Biochemist: How does a helix grip a site where charged and polar side chains mingle with hydrophobic ones, across strands and loops? The target is a DUF4902 domain-containing protein from Gammaproteobacteria.

Target sequence: MDIESFSLAWRWTNSSHAKLPIDALSALIPLTTESALLLALTQVKHFPAGATRFDSTDGVGSTRQWLKRLKVSGQQVTILWDGETALCLPWSVFCEYWNDFCYPSSDDADVFLEDGQFFLRWNHYEVFEHDPYTL

Starting 68-residue minibinder: GLSKKETYEAVNILINKIELDAFYLDRVARRNYEEGEKITDKEKELSKEASDEIIEYSKQILELIKAQ

Co-folded model of the target and the binder:
């Protein structure tokens, strides 16, 4: 599946509101709905008490720097929205353009490595939660 | 009935959900105090939802504990 067929592509490809440069857009690897549903069943976690939190409304730049400080063992991550839509992308692309993947008032977004070593959630409060015990 | 381990894990998840709701309520109150920002209608709406969730999760925790 190419990015133009992906159900959320309009967020990054429309006209004067497209926010991703071509380099970043070409790095996105959309997944099928079937794959996304399987990931929702197998990869989504619940956080234990004491999860690390960062308020993304503090600013786009400060959020970017906080994300870059997270220890991510792989170069590619999977993002899953609302348990049904997913794509793979470089962690560096997510960090740089995180606010183009986390849309206020419509998304809960899970970002993870399939090996279980990293799990991050952006929720409807616009707060990132990170499980400090995920490695 | 749930095992002691399952009960602990369920309670721990509910505590995290309460911590998230409390994080949001603190943000609203702190910004109003420290930055002098008027609390918006949207913030009031979300604060009610967060508060209602804290109450509900607390009730669920109590039921889990009572069942042991």
């Amino acid at each position: 599946m190419d990015i133009e067929s992906f159900s959320l592509a309009w967020r990054w490809t429309n006209s004067s509101h497209a926010k991703l440069p071509i380099d970043a857009l070409s790095a996105l690897i959309p997944l099928t709905t079937e794959s996304a549903l399987l990931l929702a069943l197998t990869q989504v976690k619940h956080f234990p008490a004491g999860a690390t939190r960062f308020d993304s409304t503090d600013g786009v730049g400060s959020t970017r720097q906080w994300l870059k400080r997270l220890k991510v063992s792989g170069q590619q991550v999977t993002i899953l929205w609302d348990g049904e839509t997913a794509l793979c992308l470089p962690w560096s692309v997510f960090c740089e353009y995180w606010n183009d993947f986390c849309y206020p008032s419509s998304d809960d977004a899970d970002v993870f490595l399939e090996d279980g070593q990293f799990f991050l959630r952006w929720n409807h409060y616009e707060v990132f939660e990170h499980d400090p015990y995920t490695l | 009935g749930l095992s002691k381990k399952e009960t602990y894990e369920a309670v721990n998840i509910l505590i995290n959900k309460i911590e998230l709701d409390a994080f949001y309520l603190d943000r609203v109150a702190r910004r109003n105090y420290e930055e002098g920002e008027k609390i918006t209608d949207k913030e009031k709406e979300l604060s009610k939802e967060a508060s209602d969730e804290i109450i509900e999760y607390s009730k669920q925790i109590l039921e889990l504990i009572k069942a042991q």

Structural biologist: It has to cover the nonpolar surface while finding partners for the polar groups. The binder's first helix runs from the target's loop at His46 to Gly50, across Arg53 and Tyr125, to Asp55 and Asp58. All structures and outcomes here are computed predictions, not laboratory measurements. Each round is compared with the reference, the best design so far.

Biochemist: What happens in round one, with E19S and A50M?

Structural biologist: The pair is predicted to be severely damaging, with no reliable placement on the target. In the reference, Glu19 in the first helix rests against target Ala49, hydrogen-bonds to the Gly50 backbone and forms a salt bridge with Arg53. Serine lacks that reach and charge. However, the binder's second-helix Ala50, which grazes target Tyr125, also grows, so either mutation could be responsible.

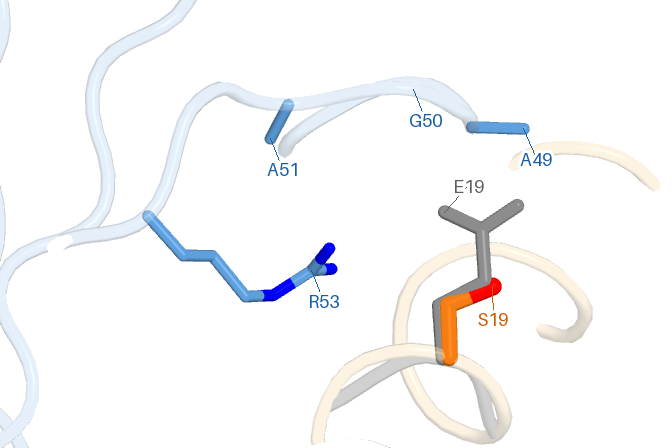
E19S overlaid on the earlier pose near Ala49, Gly50 and Arg53, with the old side chain gray, the new one orange and target residues blue. Dashes in these pictures mark polar contacts in a single prediction; the description keeps to bonds found in a majority of the models.

Biochemist: And L20N with D21V?

Structural biologist: They are predicted to be damaging, and the binding mode becomes uncertain. The binder's Leu20, midway along the first helix, lies against target Arg53, Asn123, Tyr125, Val127 and Glu129, while its neighbor Asp21 hydrogen-bonds to Tyr125. Asparagine offers less nonpolar surface and valine cannot make that bond, but their effects are inseparable here.

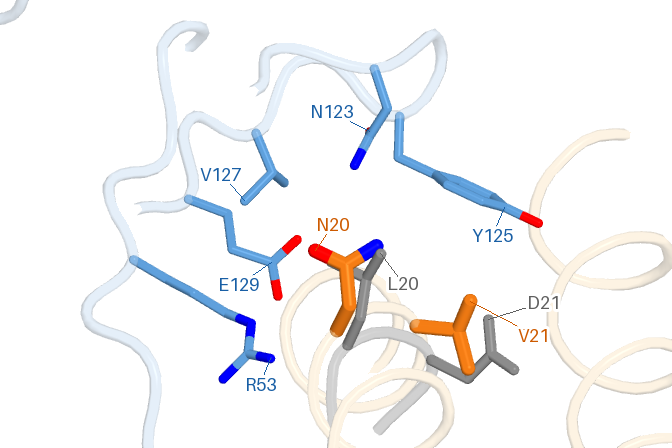
L20N and D21V with target Arg53, Asn123, Tyr125, Val127 and Glu129.

Biochemist: What about I15V and N16S?

Structural biologist: This pair is predicted to be strongly advantageous and becomes the reference. Val15 touches target Ala49 as isoleucine did. Asn16 lay against the target's Phe47, Pro48 and Ala49 and hydrogen-bonded to Arg53 and Glu129. Ser16 gives up Glu129, keeps Arg53 and Pro48, and adds hydrogen bonds to the Phe47 and Pro48 backbone. A small hydroxyl may fit this loop better, though neither mutation is tested alone.

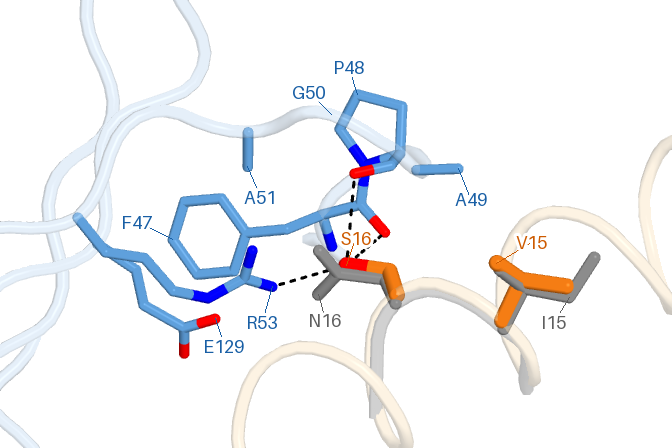
N16S and I15V beside target Phe47, Pro48, Ala49, Arg53 and Glu129.

Biochemist: How does E53Y fare, in the binder's second helix?

Structural biologist: It is predicted to be damaging. The glutamate only brushes target Tyr125, and the tyrosine finds no stable partner. Binder Asp21 and Ala50 now lean on Tyr125, while binder Asn12 loses target Pro48. These shifts don't clearly explain the decline.

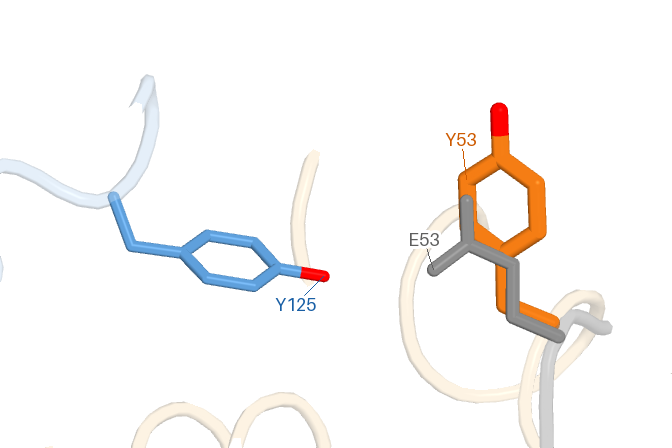
E53Y near target Tyr125.

Biochemist: Round five combines E19L and A50D.

Structural biologist: Severe damage is predicted, and no convincing complex emerges. Leucine cannot replace Glu19's salt bridge to target Arg53 or its bond to the Gly50 backbone, and aspartate adds a charge near Tyr125. As in round one, the same two binder positions change together, so blame stays unassigned.

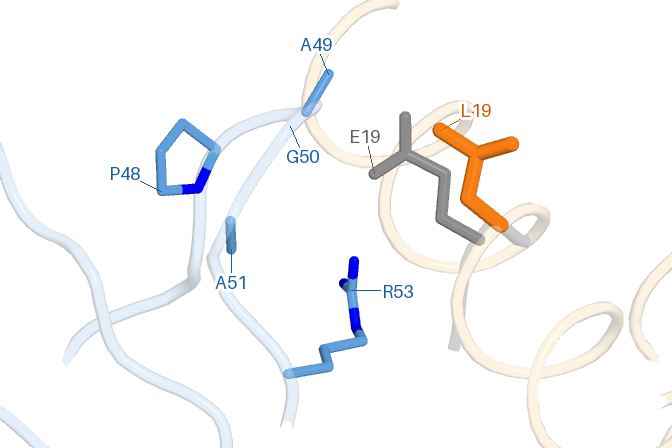
E19L overlaid on the earlier pose, with target Ala49, Gly50 and Arg53.

Biochemist: What does I13Y do?

Structural biologist: The mutation is predicted to be damaging. Isoleucine and tyrosine both sit against target His46 from the first helix, so the contacts leave the result unexplained. A larger ring brings no evident benefit.

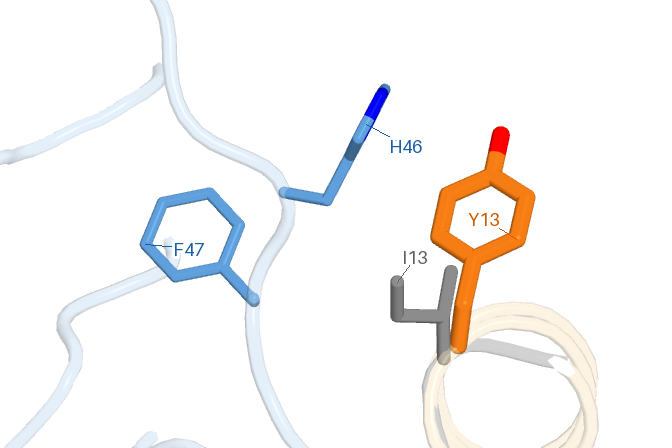
I13Y beside target His46 and Phe47.

Biochemist: And L20S?

Structural biologist: That is predicted to be damaging. Serine hydrogen-bonds to target Asn123 and Glu129 but surrenders leucine's broad packing, including against Tyr125 and Val127. The new bonds apparently fail to repay the lost nonpolar contact.

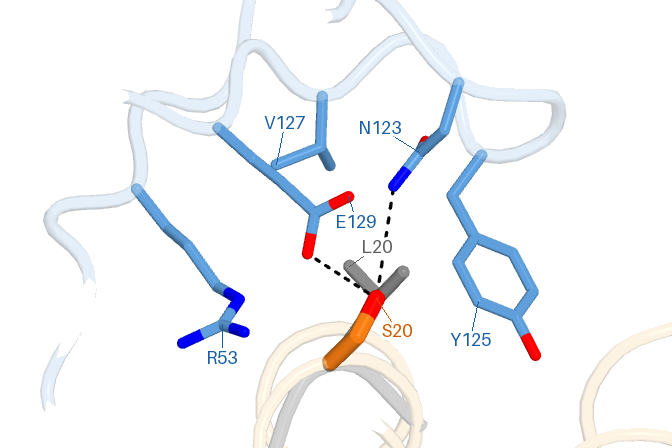
L20S among target Arg53, Asn123, Tyr125, Val127 and Glu129.

Biochemist: Round eight brings N12H and D21E.

Structural biologist: Together they are predicted to be damaging. His12, in the first helix, still lies against target Pro48 and Ala49, though the hydrogen bond to the Ala49 backbone now comes from the binder's own backbone. Glu21 keeps the bond to target Tyr125 and adds packing. Little is visibly lost, and the cause is unclear.

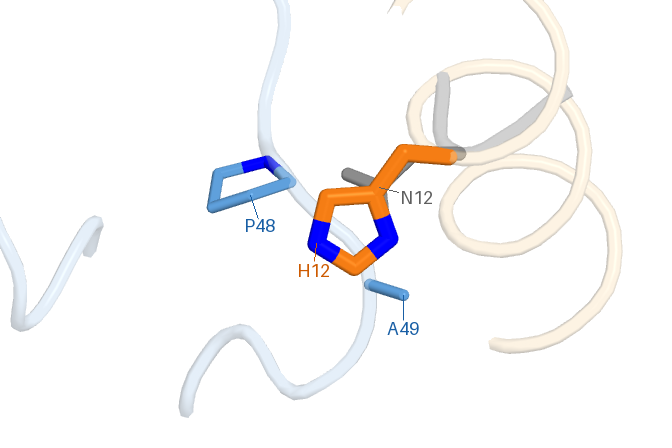
N12H next to target Pro48 and Ala49.

Biochemist: What comes of L20A?

Structural biologist: It is predicted to be severely damaging. Alanine only skims target Arg53, Tyr125 and Glu129. It supplies neither leucine's bulk nor serine's hydrogen bonds, which plausibly explains why it fares worse than both.

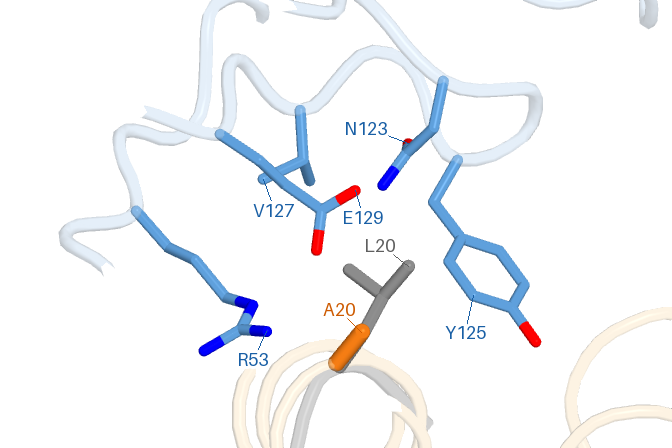
L20A facing target Arg53, Asn123, Tyr125, Val127 and Glu129.

Biochemist: And E53R on the binder?

Structural biologist: The prediction is that it is damaging. Arginine turns a glancing contact with target Tyr125 into a hydrogen bond, but binder Leu20 loses target Val127. Both replacements at this position alter contacts elsewhere, perhaps by nudging the first helix.

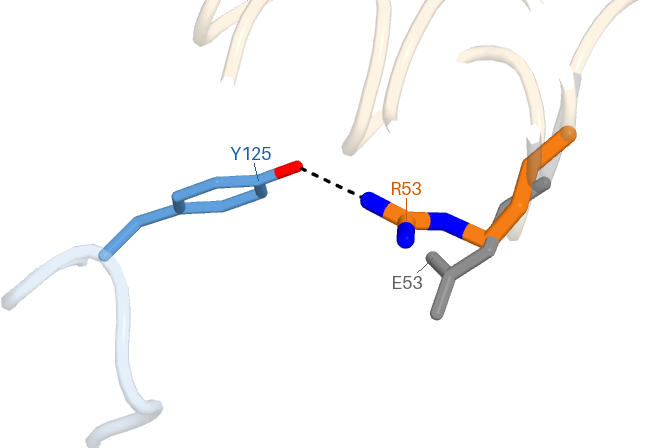
E53R beside target Tyr125.

Biochemist: How about S16K with D21N?

Structural biologist: Those are predicted to be severely damaging, leaving no trustworthy docking. Binder Ser16 bonds to the target's loop backbone and Arg53, where a long, positive lysine could crowd the loop and repel the arginine. Asn21 also removes a charge beside target Tyr125, so lysine's role remains an inference.

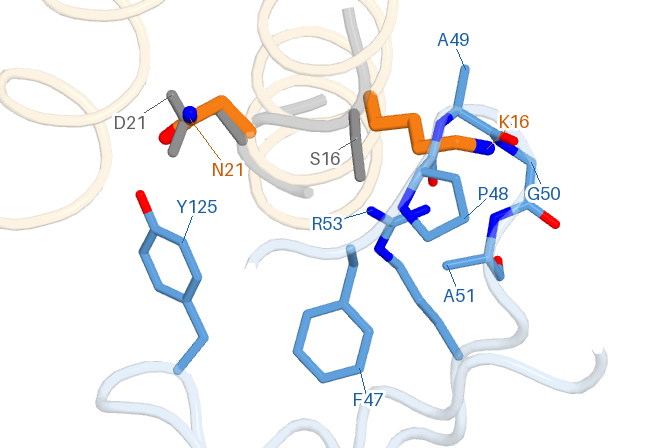
S16K and D21N overlaid on the earlier pose, with target Phe47, Pro48, Arg53 and Tyr125.

Biochemist: Round twelve has L20Y and R31K.

Structural biologist: The combination is predicted to be severely damaging, and its position on the target is unresolved. Tyrosine may be too large for Leu20's place. Binder Arg31, late in the first helix, pairs with target Asp55 and hydrogen-bonds to Thr57; lysine keeps the charge but lacks the forked tip. This round cannot separate the two.

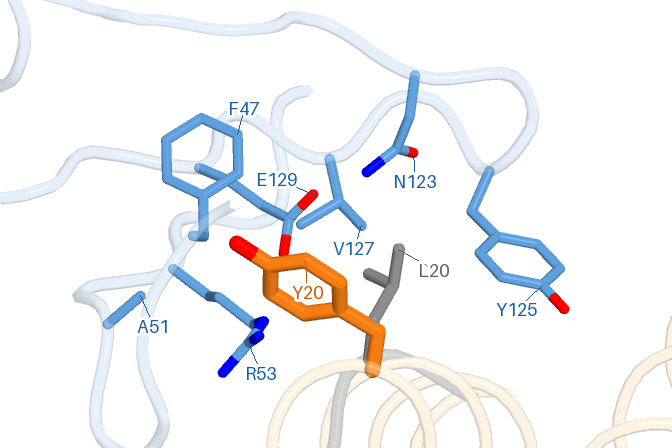
L20Y overlaid on the earlier pose, with target Arg53, Asn123, Tyr125, Val127 and Glu129.

Biochemist: What does N12Q do?

Structural biologist: It is predicted to be advantageous, and joins Val15 and Ser16 in the reference. Gln12 gives up asparagine's packing on target Pro48 and Ala49, but still bonds to the Ala49 backbone and adds a link between the two main chains. Binder Glu9 and Ile13 now reach target Leu135. The longer amide may let this stretch of helix settle more favorably.

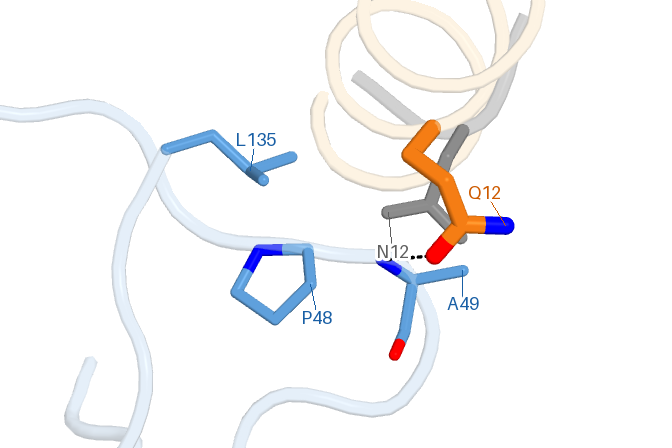
N12Q with target Pro48, Ala49 and Leu135.

Biochemist: And Q12N together with K38P?

Structural biologist: The pair is predicted to be damaging. Asn12 regains its old contacts, while the main-chain link and both contacts with target Leu135 disappear. Binder position 38, in a loop, has no lasting target contact as lysine or proline. The mirror image of the previous round points to the reversion, although proline may contribute.

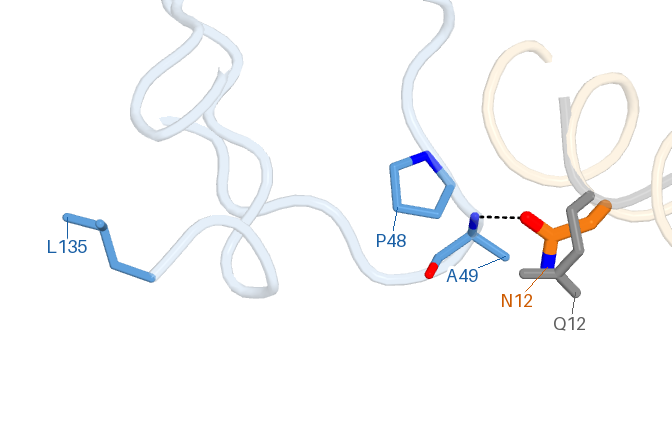
Q12N with target Pro48, Ala49 and Leu135.

Biochemist: What about R27D?

Structural biologist: This is predicted to be severely damaging, with no dependable bound arrangement. Binder Arg27, in the first helix, lies against target Asp55, forms a salt bridge with it and hydrogen-bonds to the Tyr125 backbone. Aspartate is shorter, cannot donate that bond and would probably repel Asp55.

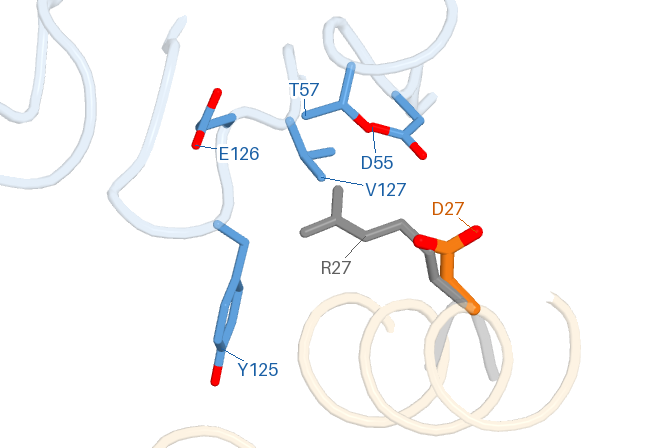
R27D overlaid on the earlier pose, near target Asp55, Thr57 and Tyr125.

Biochemist: Round sixteen pairs E19Q with L20S.

Structural biologist: The predicted effect is severely damaging. Gln19 keeps target Ala49 and Gly50 but loses the Arg53 salt bridge, and Ser20 again trades packing for bonds to Asn123 and Glu129. Binder Ser16 gains packing on target Phe47, while the Leu135 contacts vanish. L20S alone cost less, suggesting that Glu19's charge matters, though the reference differed then.

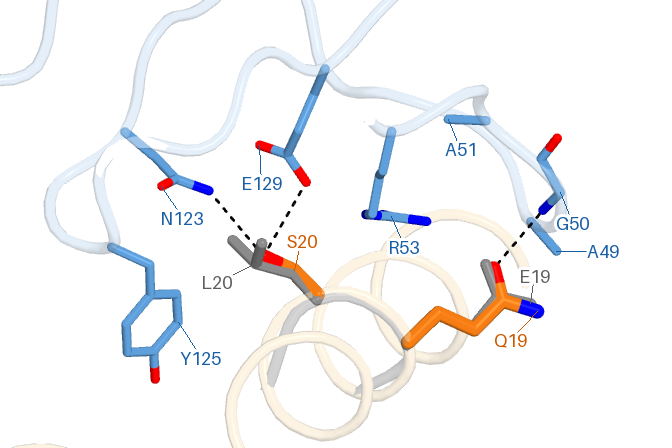
L20S and E19Q with target Ala49, Gly50, Arg53, Asn123 and Glu129.

Biochemist: How do L20A and Y24K fare?

Structural biologist: They are predicted to be severely damaging, and no credible fit is found. Binder Leu20 and Tyr24, one helical turn apart, both rest on target Tyr125, and both are replaced. Alanine was already very costly alone, so this says little about lysine.

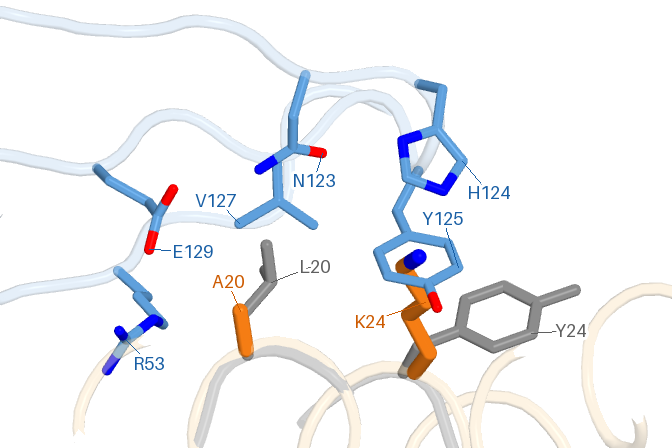
L20A and Y24K overlaid on the earlier pose, with target Arg53, Tyr125 and Val127.

Biochemist: And D21F with Y24V?

Structural biologist: These are predicted to be damaging. Neither new residue holds a target contact, so Asp21's hydrogen bond and Tyr24's packing on target Tyr125 both go. Even the unchanged Leu20 loses that ring. The two original residues may help seat the helix there, though their shares are unknown.

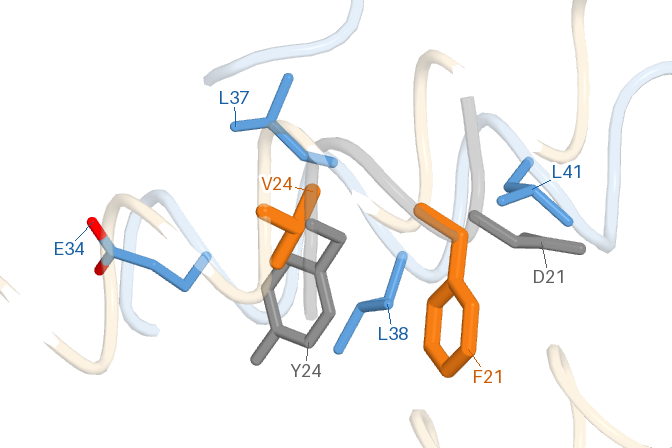
Y24V and D21F, with the old binder overlaid on the new pose, near target Glu34, Leu37, Leu38 and Leu41.

Biochemist: What does L20Y do by itself?

Structural biologist: It is predicted to be severely damaging, leaving the binder without a well-defined position. Round twelve's result therefore need not involve R31K. The hollow among target Arg53, Asn123, Tyr125, Val127 and Glu129 seems to suit leucine, with tyrosine probably too bulky and the smaller replacements filling it poorly.

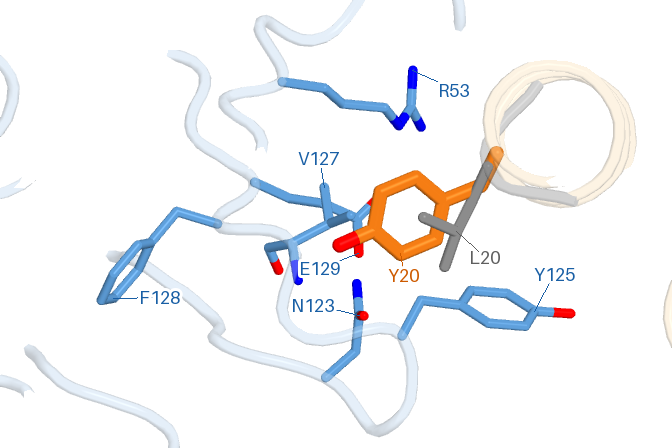
L20Y overlaid on the earlier pose, among target Arg53, Asn123, Tyr125, Val127 and Glu129.

Biochemist: Which design comes out best?

Structural biologist: The one from round thirteen, carrying N12Q, I15V and N16S. It is predicted to be far better than the start, with a confidently modelled interface.

Its sequence: GLSKKETYEAVQILVSKIELDAFYLDRVARRNYEEGEKITDKEKELSKEASDEIIEYSKQILELIKAQ

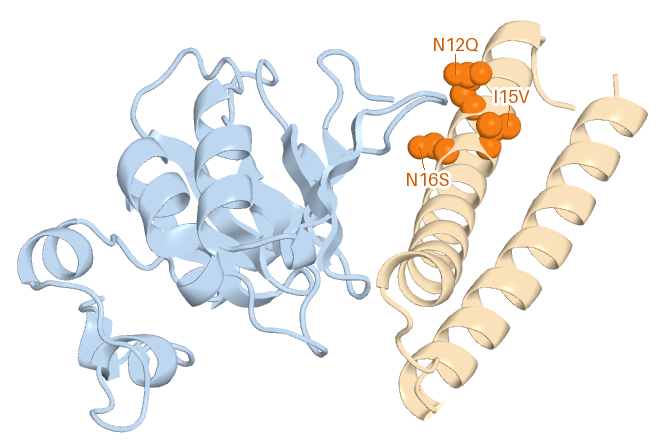
The whole final complex, with the target pale blue, the binder pale orange and side chains that differ from the start as orange spheres.

Biochemist: So what does this target want from a binder?

Structural biologist: The predictions favor one helix with distinct chemistry along its length. Against the target's Phe47 to Ala49 loop, they favor binder Gln12 and the small Val15 and Ser16 as a pair, with Ile13 beside target His46 and Leu135. In the middle, they favor a medium-sized hydrophobic side chain, leucine, at binder position 20, and probably a negative charge at 19 facing target Arg53. Binder Asp21 and Tyr24 appear to hold target Tyr125, and Arg27 supplies a long, positive partner for target Asp55. Binder Phe23 and Arg31 also make contacts, but neither is tested alone.

The predictions argue against small, polar or bulky replacements for Leu20, an acid at 27, tyrosine at 13, and tyrosine or arginine at binder position 53. They also disfavor trading Leu20's packing for extra hydrogen bonds.